Engineer: The target is Cas2, a bacterial CRISPR-associated endoribonuclease, and the site spans a helix, a neighboring sheet and nearby loops.

The target sequence is: MGWLIVLFDLPTDTKAERHQATKFRNGLLDLGYLMLQYSVYARCAVTLDKKKGFLNDIKKIAPTTGNVQCYFITDIQWEECITITKNKDKGLRQLEFEDKISDQLQFW

The starting nanobody is: QLQLVESGGGLVQAGGSLRLSCTASGSTRNMGWFRQGPGKEREFVAWITRSGDGTYYADSVKGRFTISRDNAKNTLYLQMNSLKSEDTAVYYCAANDAGDPPLFVWGKGTRVTVSS

The two are predicted to dock like this:
């Protein structure tokens, strides 16, 4: 059991391209994906033997332009996630590494 | 910005039940629950689509926990039955807001302690 992570880079220079990007994101939400961060979506409850079916669903909604990549990770690998948050109030360029999840994620 | 406020946490004996609620300050899309136990990483618990038709659970809670939502009240629920000491954690509500792109938002969490 694991997660299917979907990363994409879609053109947004035209109104039609922006509409297609919005339609793709809405399609991922309808398929049970959650947005982790900008252009990164993930869905749990994926098995390796059913991965092809999940990939086919993504292919059906993907735009004809741009790039879409899909990665499978196990539930154990998901649990090992490390979140690194740089605090702008400190005015420092240091990157802080922690072994725990930050209290709140914010996406811009 | 969307705010999520959890409630319903507390102390409960093993084998007991507890219902968590999360009220959103506005419209949401997909929602769910995560938890962080003492000395552990934050882990996925349950997820529900906006329509309520899609529900997903971590293997460790299947059959014991039920996620549901009431869109008219902007409220998410987690019914937790047959609680175990391993379920002791801070439980976080999470949601995709109604924006474009839909941003991911966390609540502050509510503490659940399961005593033996």
């Amino acid at each position: 059991m694991g997660w299917l992570i979907v990363l994409f880079d879609l053109p947004t220079d035209t109104k039609a391209e922006r509409h297609q990007a919005t339609k793709f994101r809405n399609g991922l939400l309808d398929l049970g994906y959650l947005m982790l961060q900008y252009s990164v979506y993930a869905r749990c409850a994926v098995t390796l033997d059913k991965k092809k079916g999940f990939l086919n669903d993504i292919k059906k909604i993907a735009p004809t332009t741009g790039n879409v990549q899909c990665y499978f990770i196990t539930d154990i690998q998901w649990e090992e996630c490390i979140t690194i948050t740089k605090n702008k109030d400190k005015g420092l360029r240091q990157l802080e590494f922690e072994d725990k999840i930050s209290d709140q994620l914010q996406f811009w | 910005q969307l705010q999520l406020v959890e409630s319903g946490g507390g102390l409960v004996q093993a084998g007991g039940s507890l219902r968590l609620s999360c009220t959103a300050s506005g419209s949401t899309r997909n929602m769910g629950w995560f938890r962080q136990g003492p000395g552990k990483e934050r882990e996925f618990v349950a997820w529900i689509t906006r329509s309520g038709d899609g529900t997903y659970y971590a293997d460790s809670v299947k059959g014991r926990f039920t996620i549901s939502r009431d869109n008219a009240k902007n409220t998410l629920y987690l019914q937790m039955n047959s609680l175990k000491s391993e379920d002791t954690a801070v439980y976080y509500c999470a949601a995709n807001d109604a924006g474009d792109p839909p941003l991911f938002v966390w609540g502050k969490g509510t503490r659940v302690t399961v005593s033996s």

How do they meet?

Analyst: All structures and outcomes here are computed, and none has been measured. The binder's Phe44, Trp47 and Tyr56 lie around target Leu34 and Cys44, while its loop from Asp100 to Phe104 stretches from target Thr22 to Met35.

Engineer: Call the best design so far the template. In which direction do R29Y, W47Y, P101Y and L103R push binding?

Analyst: Downward, by prediction. In the template, Arg29 hydrogen-bonds to target Asn26, Trp47 rests on target Leu34, and Pro101 fits against target Arg25, Met35 and Tyr38. Leu103 only grazes the target. The candidate cannot be placed reliably, so no single edit takes the blame.

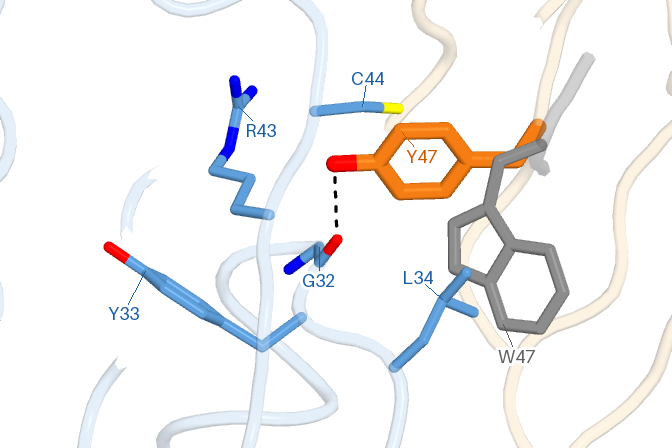
W47Y is shown with the old side chain gray, the new one orange, and target residues including Gly32, Leu34 and Cys44 blue. These views use one predicted model apiece and draw its polar contacts as dashes; the discussion ignores those that don't recur across predictions.

Engineer: Give me a call on W47Y, D100G, P101E and F104L: keep, cut, or indifferent?

Analyst: Cut; predicted binding worsens. Glycine cannot make Asp100's salt bridge to target Arg25, and the edits also replace the rings lying on target Leu34 and Met35. With no dependable pose, the cause stays open.

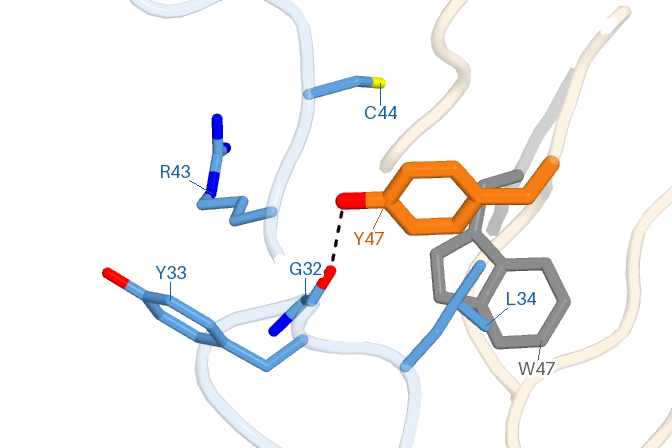
W47Y is shown beside target Gly32, Leu34 and Arg43.

Engineer: How would F104Y alone change the interaction?

Analyst: It is expected to weaken it. Binder Phe104 sits against target Leu34 and Met35. An added hydroxyl may be awkward among those nonpolar side chains in this template, though the candidate's placement is too uncertain to tell.

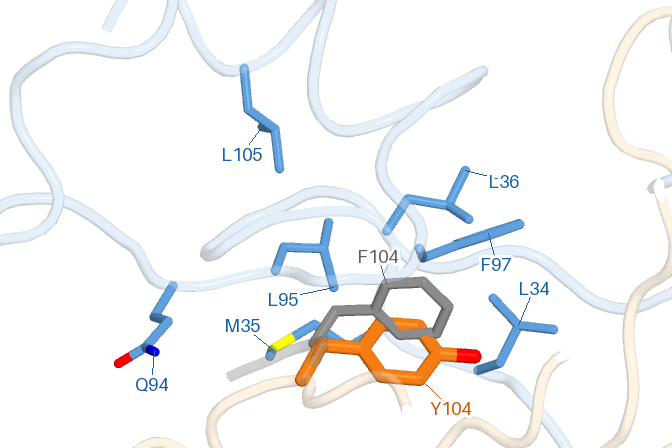
F104Y is shown with target Leu34, Met35 and Leu36.

Engineer: Is the candidate with R29Y and W47Y a stronger binder than the template?

Analyst: Yes, predicted stronger, and it becomes the template. Tyr29 gives up arginine's bond to target Asn26 for one to Asp30, still touching target Leu29. Tyr47 leaves target Leu34 for Gly32 and Cys44, hydrogen-bonding to that glycine's backbone. The binder shifts, and its Arg50 gains a salt bridge to target Asp30. The new polar contacts may help, but the edits' effects cannot be separated.

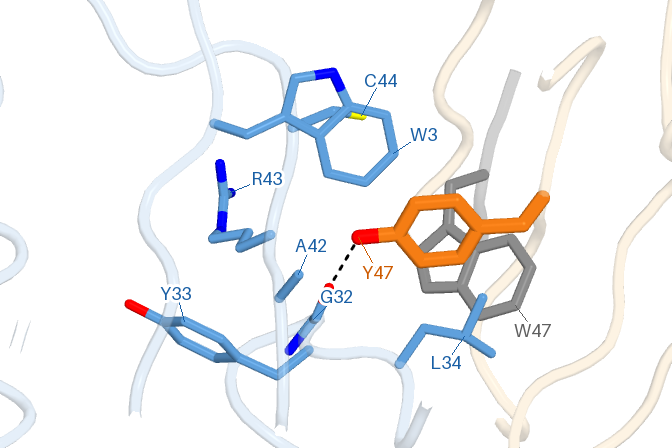
W47Y is shown among target Gly32, Tyr33, Leu34 and Cys44.

Engineer: Which way do Y29R, G54I, L103M and F104Y move binding?

Analyst: Upward in the predictions, so all four carry forward. Arg29 bonds to target Asn26 again and pairs with Asp30. Ile54 reaches target Leu31, where glycine had no steady contact, and Met103 touches target Gln104 as well as Tyr38. Tyr104 leaves target Leu34 and Leu36, hydrogen-bonds to the target's Met35 backbone, and meets its Gln104 and Phe107. The pose shifts too. Since F104Y hurts on its own in the starting design, its effect may depend on its surroundings.

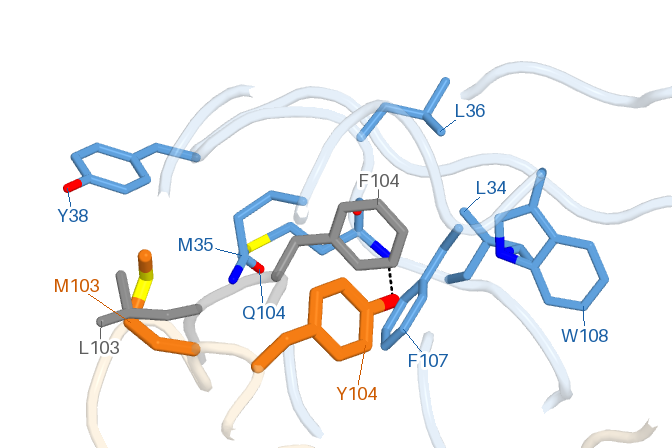
F104Y and L103M are shown with target Met35, Tyr38, Gln104 and Phe107.

Engineer: Keep, cut, or indifferent on R29Q with N30I?

Analyst: Cut; modelled binding worsens. Gln29 still bonds to target Asn26 but, being neutral, loses the salt bridge to Asp30. Ile30 lies against target Leu29 and Leu34 without asparagine's hydrogen bond to the Leu29 backbone. The added nonpolar contact apparently does not repay the polar losses.

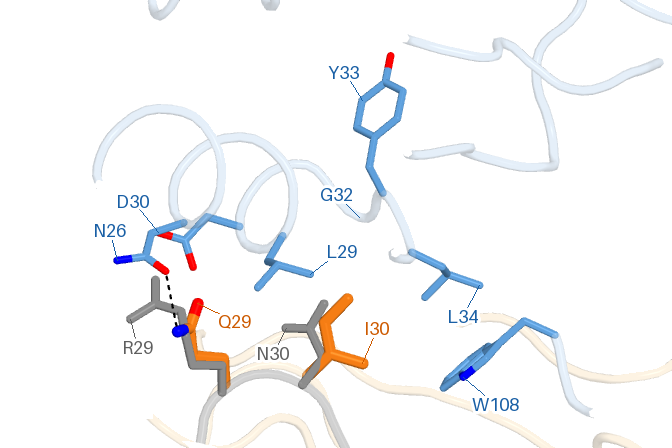
R29Q and N30I are shown near target Asn26, Leu29, Asp30 and Leu34.

Engineer: What would R29N, R50Q, N96P and D100G do to the interaction?

Analyst: They are predicted to weaken it greatly. They remove the charges that pair Arg29 and Arg50 with target Asp30, and Asp100 with target Arg25. Proline also constrains the backbone where Asn96 touches target Leu29. Any of these could matter, and no credible pose emerges.

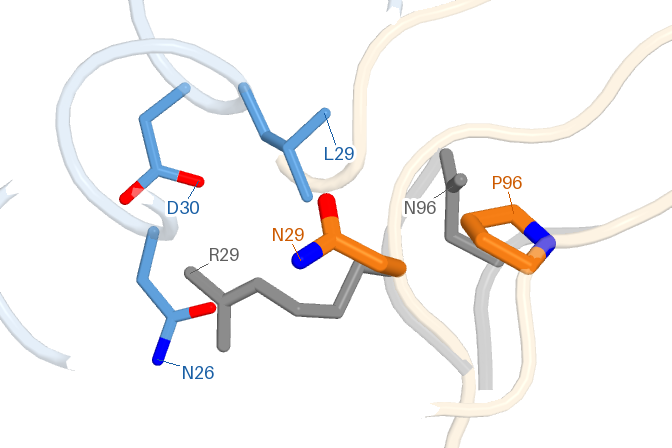
R29N and N96P are shown near target Asn26, Leu29 and Asp30, with the candidate laid onto the template's pose.

Engineer: Does D100T alone make a stronger binder?

Analyst: No, it is computed to be far weaker, with no reliable placement. Asp100 rests on target Thr22, hydrogen-bonds to it, and forms the salt bridge to target Arg25. Threonine can hydrogen-bond but is branched and uncharged, so either shape or charge could be responsible.

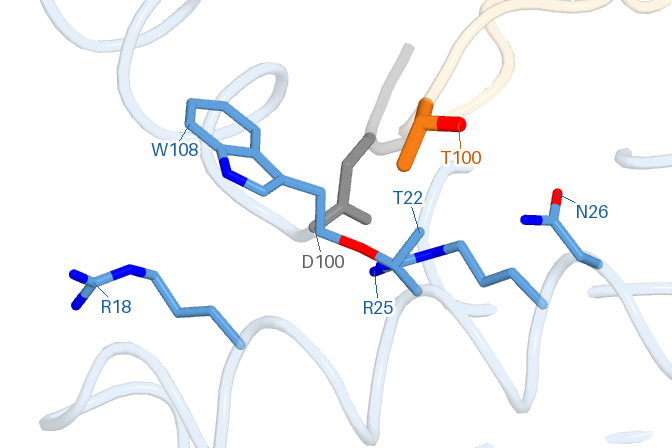
D100T is shown with target Thr22, Arg25 and Asn26.

Engineer: In which direction does Y47W push binding?

Analyst: Upward, as modelled, making this the template. Tyr47 bonds to the target's Tyr33 backbone and touches its Leu34 and Trp108; tryptophan keeps only Leu34. The binder shifts, bringing its Phe44 onto target Leu34 and Cys44, while its Arg29 loses the salt bridge and some packing. Better nonpolar packing may outweigh those losses, though the contacts alone do not settle it.

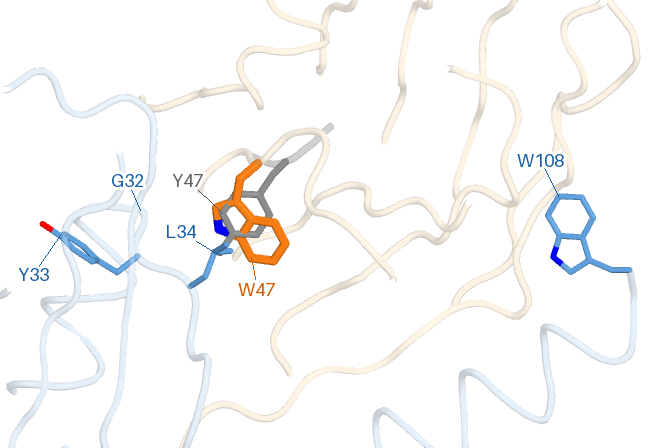
Y47W is shown beside target Tyr33, Leu34 and Trp108.

Engineer: What is your call on N96S with M103Y?

Analyst: Cut; predicted binding worsens sharply. Asn96 only brushes target Leu29, and serine makes no lasting contact. Met103 lies on target Met35 and Tyr38, whereas tyrosine meets target Lys100 instead. The pose moves, and binder Phe44 leaves target Leu34. The ring may fit less well than a flexible chain, but neither edit is isolated.

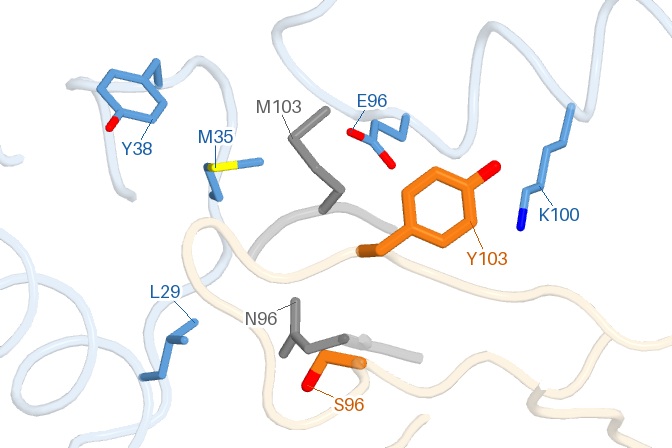
M103Y and N96S are shown with target Leu29, Met35, Tyr38 and Lys100.

Engineer: How would D100S change the interaction?

Analyst: It is expected to weaken it severely, leaving no trustworthy pose. Serine is small and could in principle bond to target Thr22, but it cannot replace the salt bridge to target Arg25. Since serine and threonine both fare badly, lost charge is a likelier cause than branching.

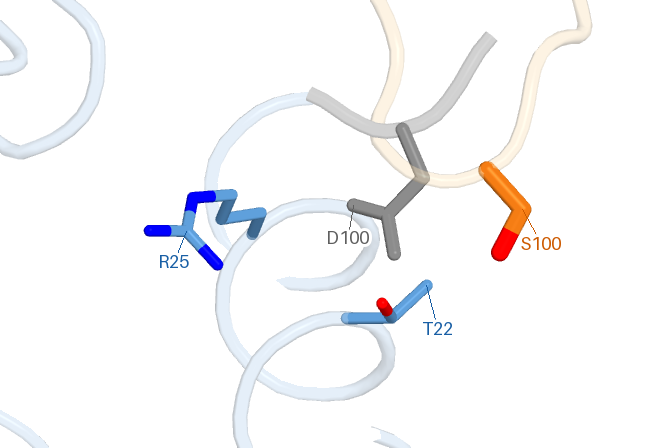
D100S is shown with target Thr22 and Arg25.

Engineer: Is the candidate with R29K and Y104H stronger than the template?

Analyst: No, far weaker by prediction. Lys29 keeps the bond to target Asn26 and adds contact with Leu29. His104 keeps the bond to the target's Met35 backbone but loses tyrosine's packing on that residue, and the pose shifts. The smaller, more polar ring may cover methionine poorly, though the contacts hardly explain so large a drop, and R29K may contribute.

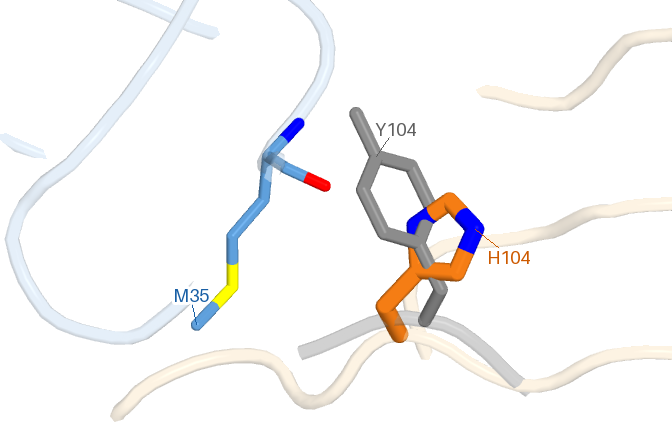
Y104H is shown beside target Met35, with the old binder laid onto the new pose.

Engineer: Where does Y56T push binding?

Analyst: Nowhere; predicted binding stays about level, and the template stands. Tyr56 bonds to the target's Gly32 backbone and lies across its Gly32, Arg43 and Cys44. Threonine, in a shifted pose, retains only Cys44. The ring's other contacts therefore seem dispensable.

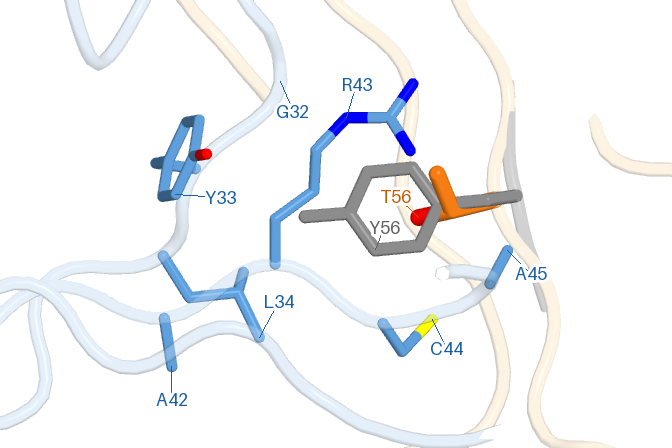
Y56T is shown with target Gly32, Arg43 and Cys44.

Engineer: Keep, cut, or indifferent on P102L?

Analyst: Cut; computed binding is much worse, with no convincing pose. Pro102 nestles against target Leu29 and Met35. Leucine is also nonpolar, so proline's compact shape or its hold on the loop's backbone probably matters.

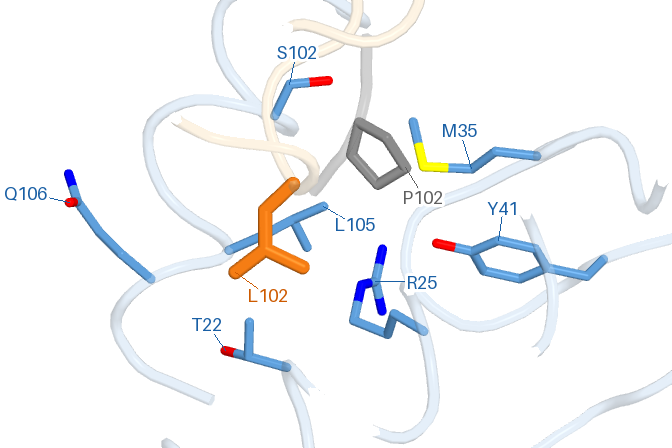
P102L is shown near target Arg25, Met35 and Tyr41.

Engineer: How would I54N and P101Y affect the interaction?

Analyst: They are predicted to weaken it greatly. Ile54 touches target Leu31, and Pro101 touches target Tyr38. Asparagine is a polar partner for leucine, and tyrosine adds bulk while freeing the backbone. Either could hurt, but the candidate's position is too uncertain to say.

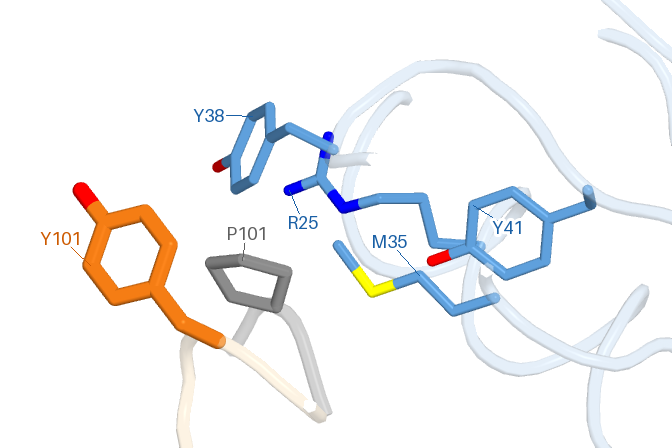
P101Y is shown with target Arg25, Met35, Tyr38 and Tyr41.

Engineer: Is the Y104L candidate a stronger binder?

Analyst: No, it is modelled as weaker. Tyr104 both covers target Met35 and bonds to its backbone, while leucine only skims it and has no hydroxyl. The binder shifts, and its Phe44 loses target Leu34. In this template, a nonpolar side chain alone seems insufficient here.

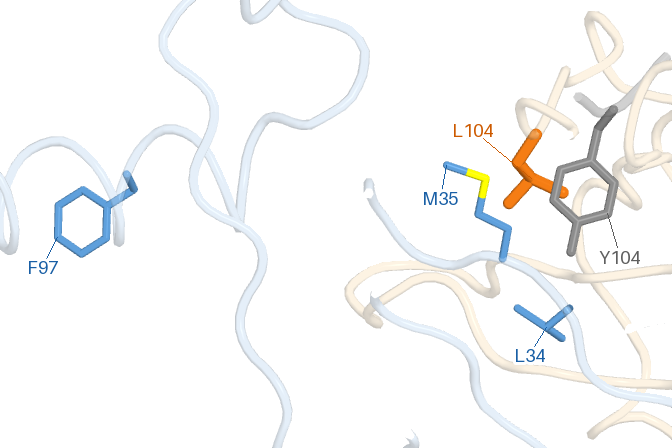
Y104L is shown beside target Leu34, Met35 and Phe97.

Engineer: Which design comes out best overall?

Analyst: The template left by Y47W, which is predicted to bind far better than the start. With Arg29 and Trp47 restored, its net edits are G54I, L103M and F104Y, which enter together and share the credit.

Its sequence is: QLQLVESGGGLVQAGGSLRLSCTASGSTRNMGWFRQGPGKEREFVAWITRSGDITYYADSVKGRFTISRDNAKNTLYLQMNSLKSEDTAVYYCAANDAGDPPMYVWGKGTRVTVSS

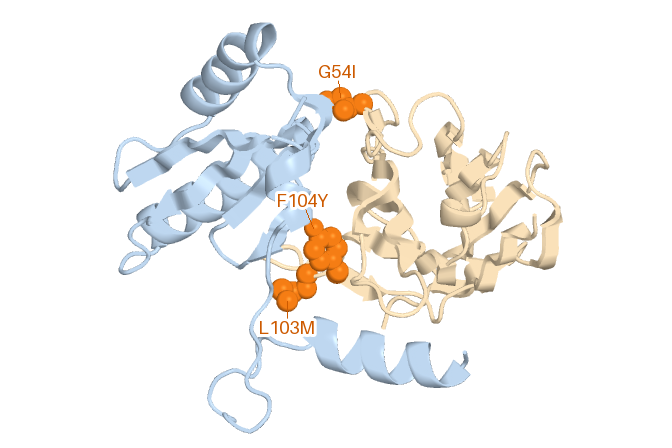
The whole final complex is shown with the target pale blue, the binder pale orange, and side chains that differ from the start as orange spheres.

Engineer: What does this target want from a binder?

Analyst: The predictions favor aspartate at binder position 100, facing target Thr22 and Arg25, and proline at 102, against target Leu29 and Met35. They favor aromatic cover for target Leu34, supplied here by binder Trp47 and Phe44. Tyrosine at binder position 104 offers target Met35 both packing and a hydrogen bond, but is favored only in the designs that also carry Ile54 on target Leu31 and Met103 on target Tyr38.

The case for those two nonpolar binder residues, and for its Arg29, Asn30 and Pro101, rests on combined edits and is less certain. Binder position 56 tolerates threonine. The clearest things to avoid, by prediction, are a neutral residue at 100, a bulkier and more flexible one at 102, and trading the ring at 104 for leucine.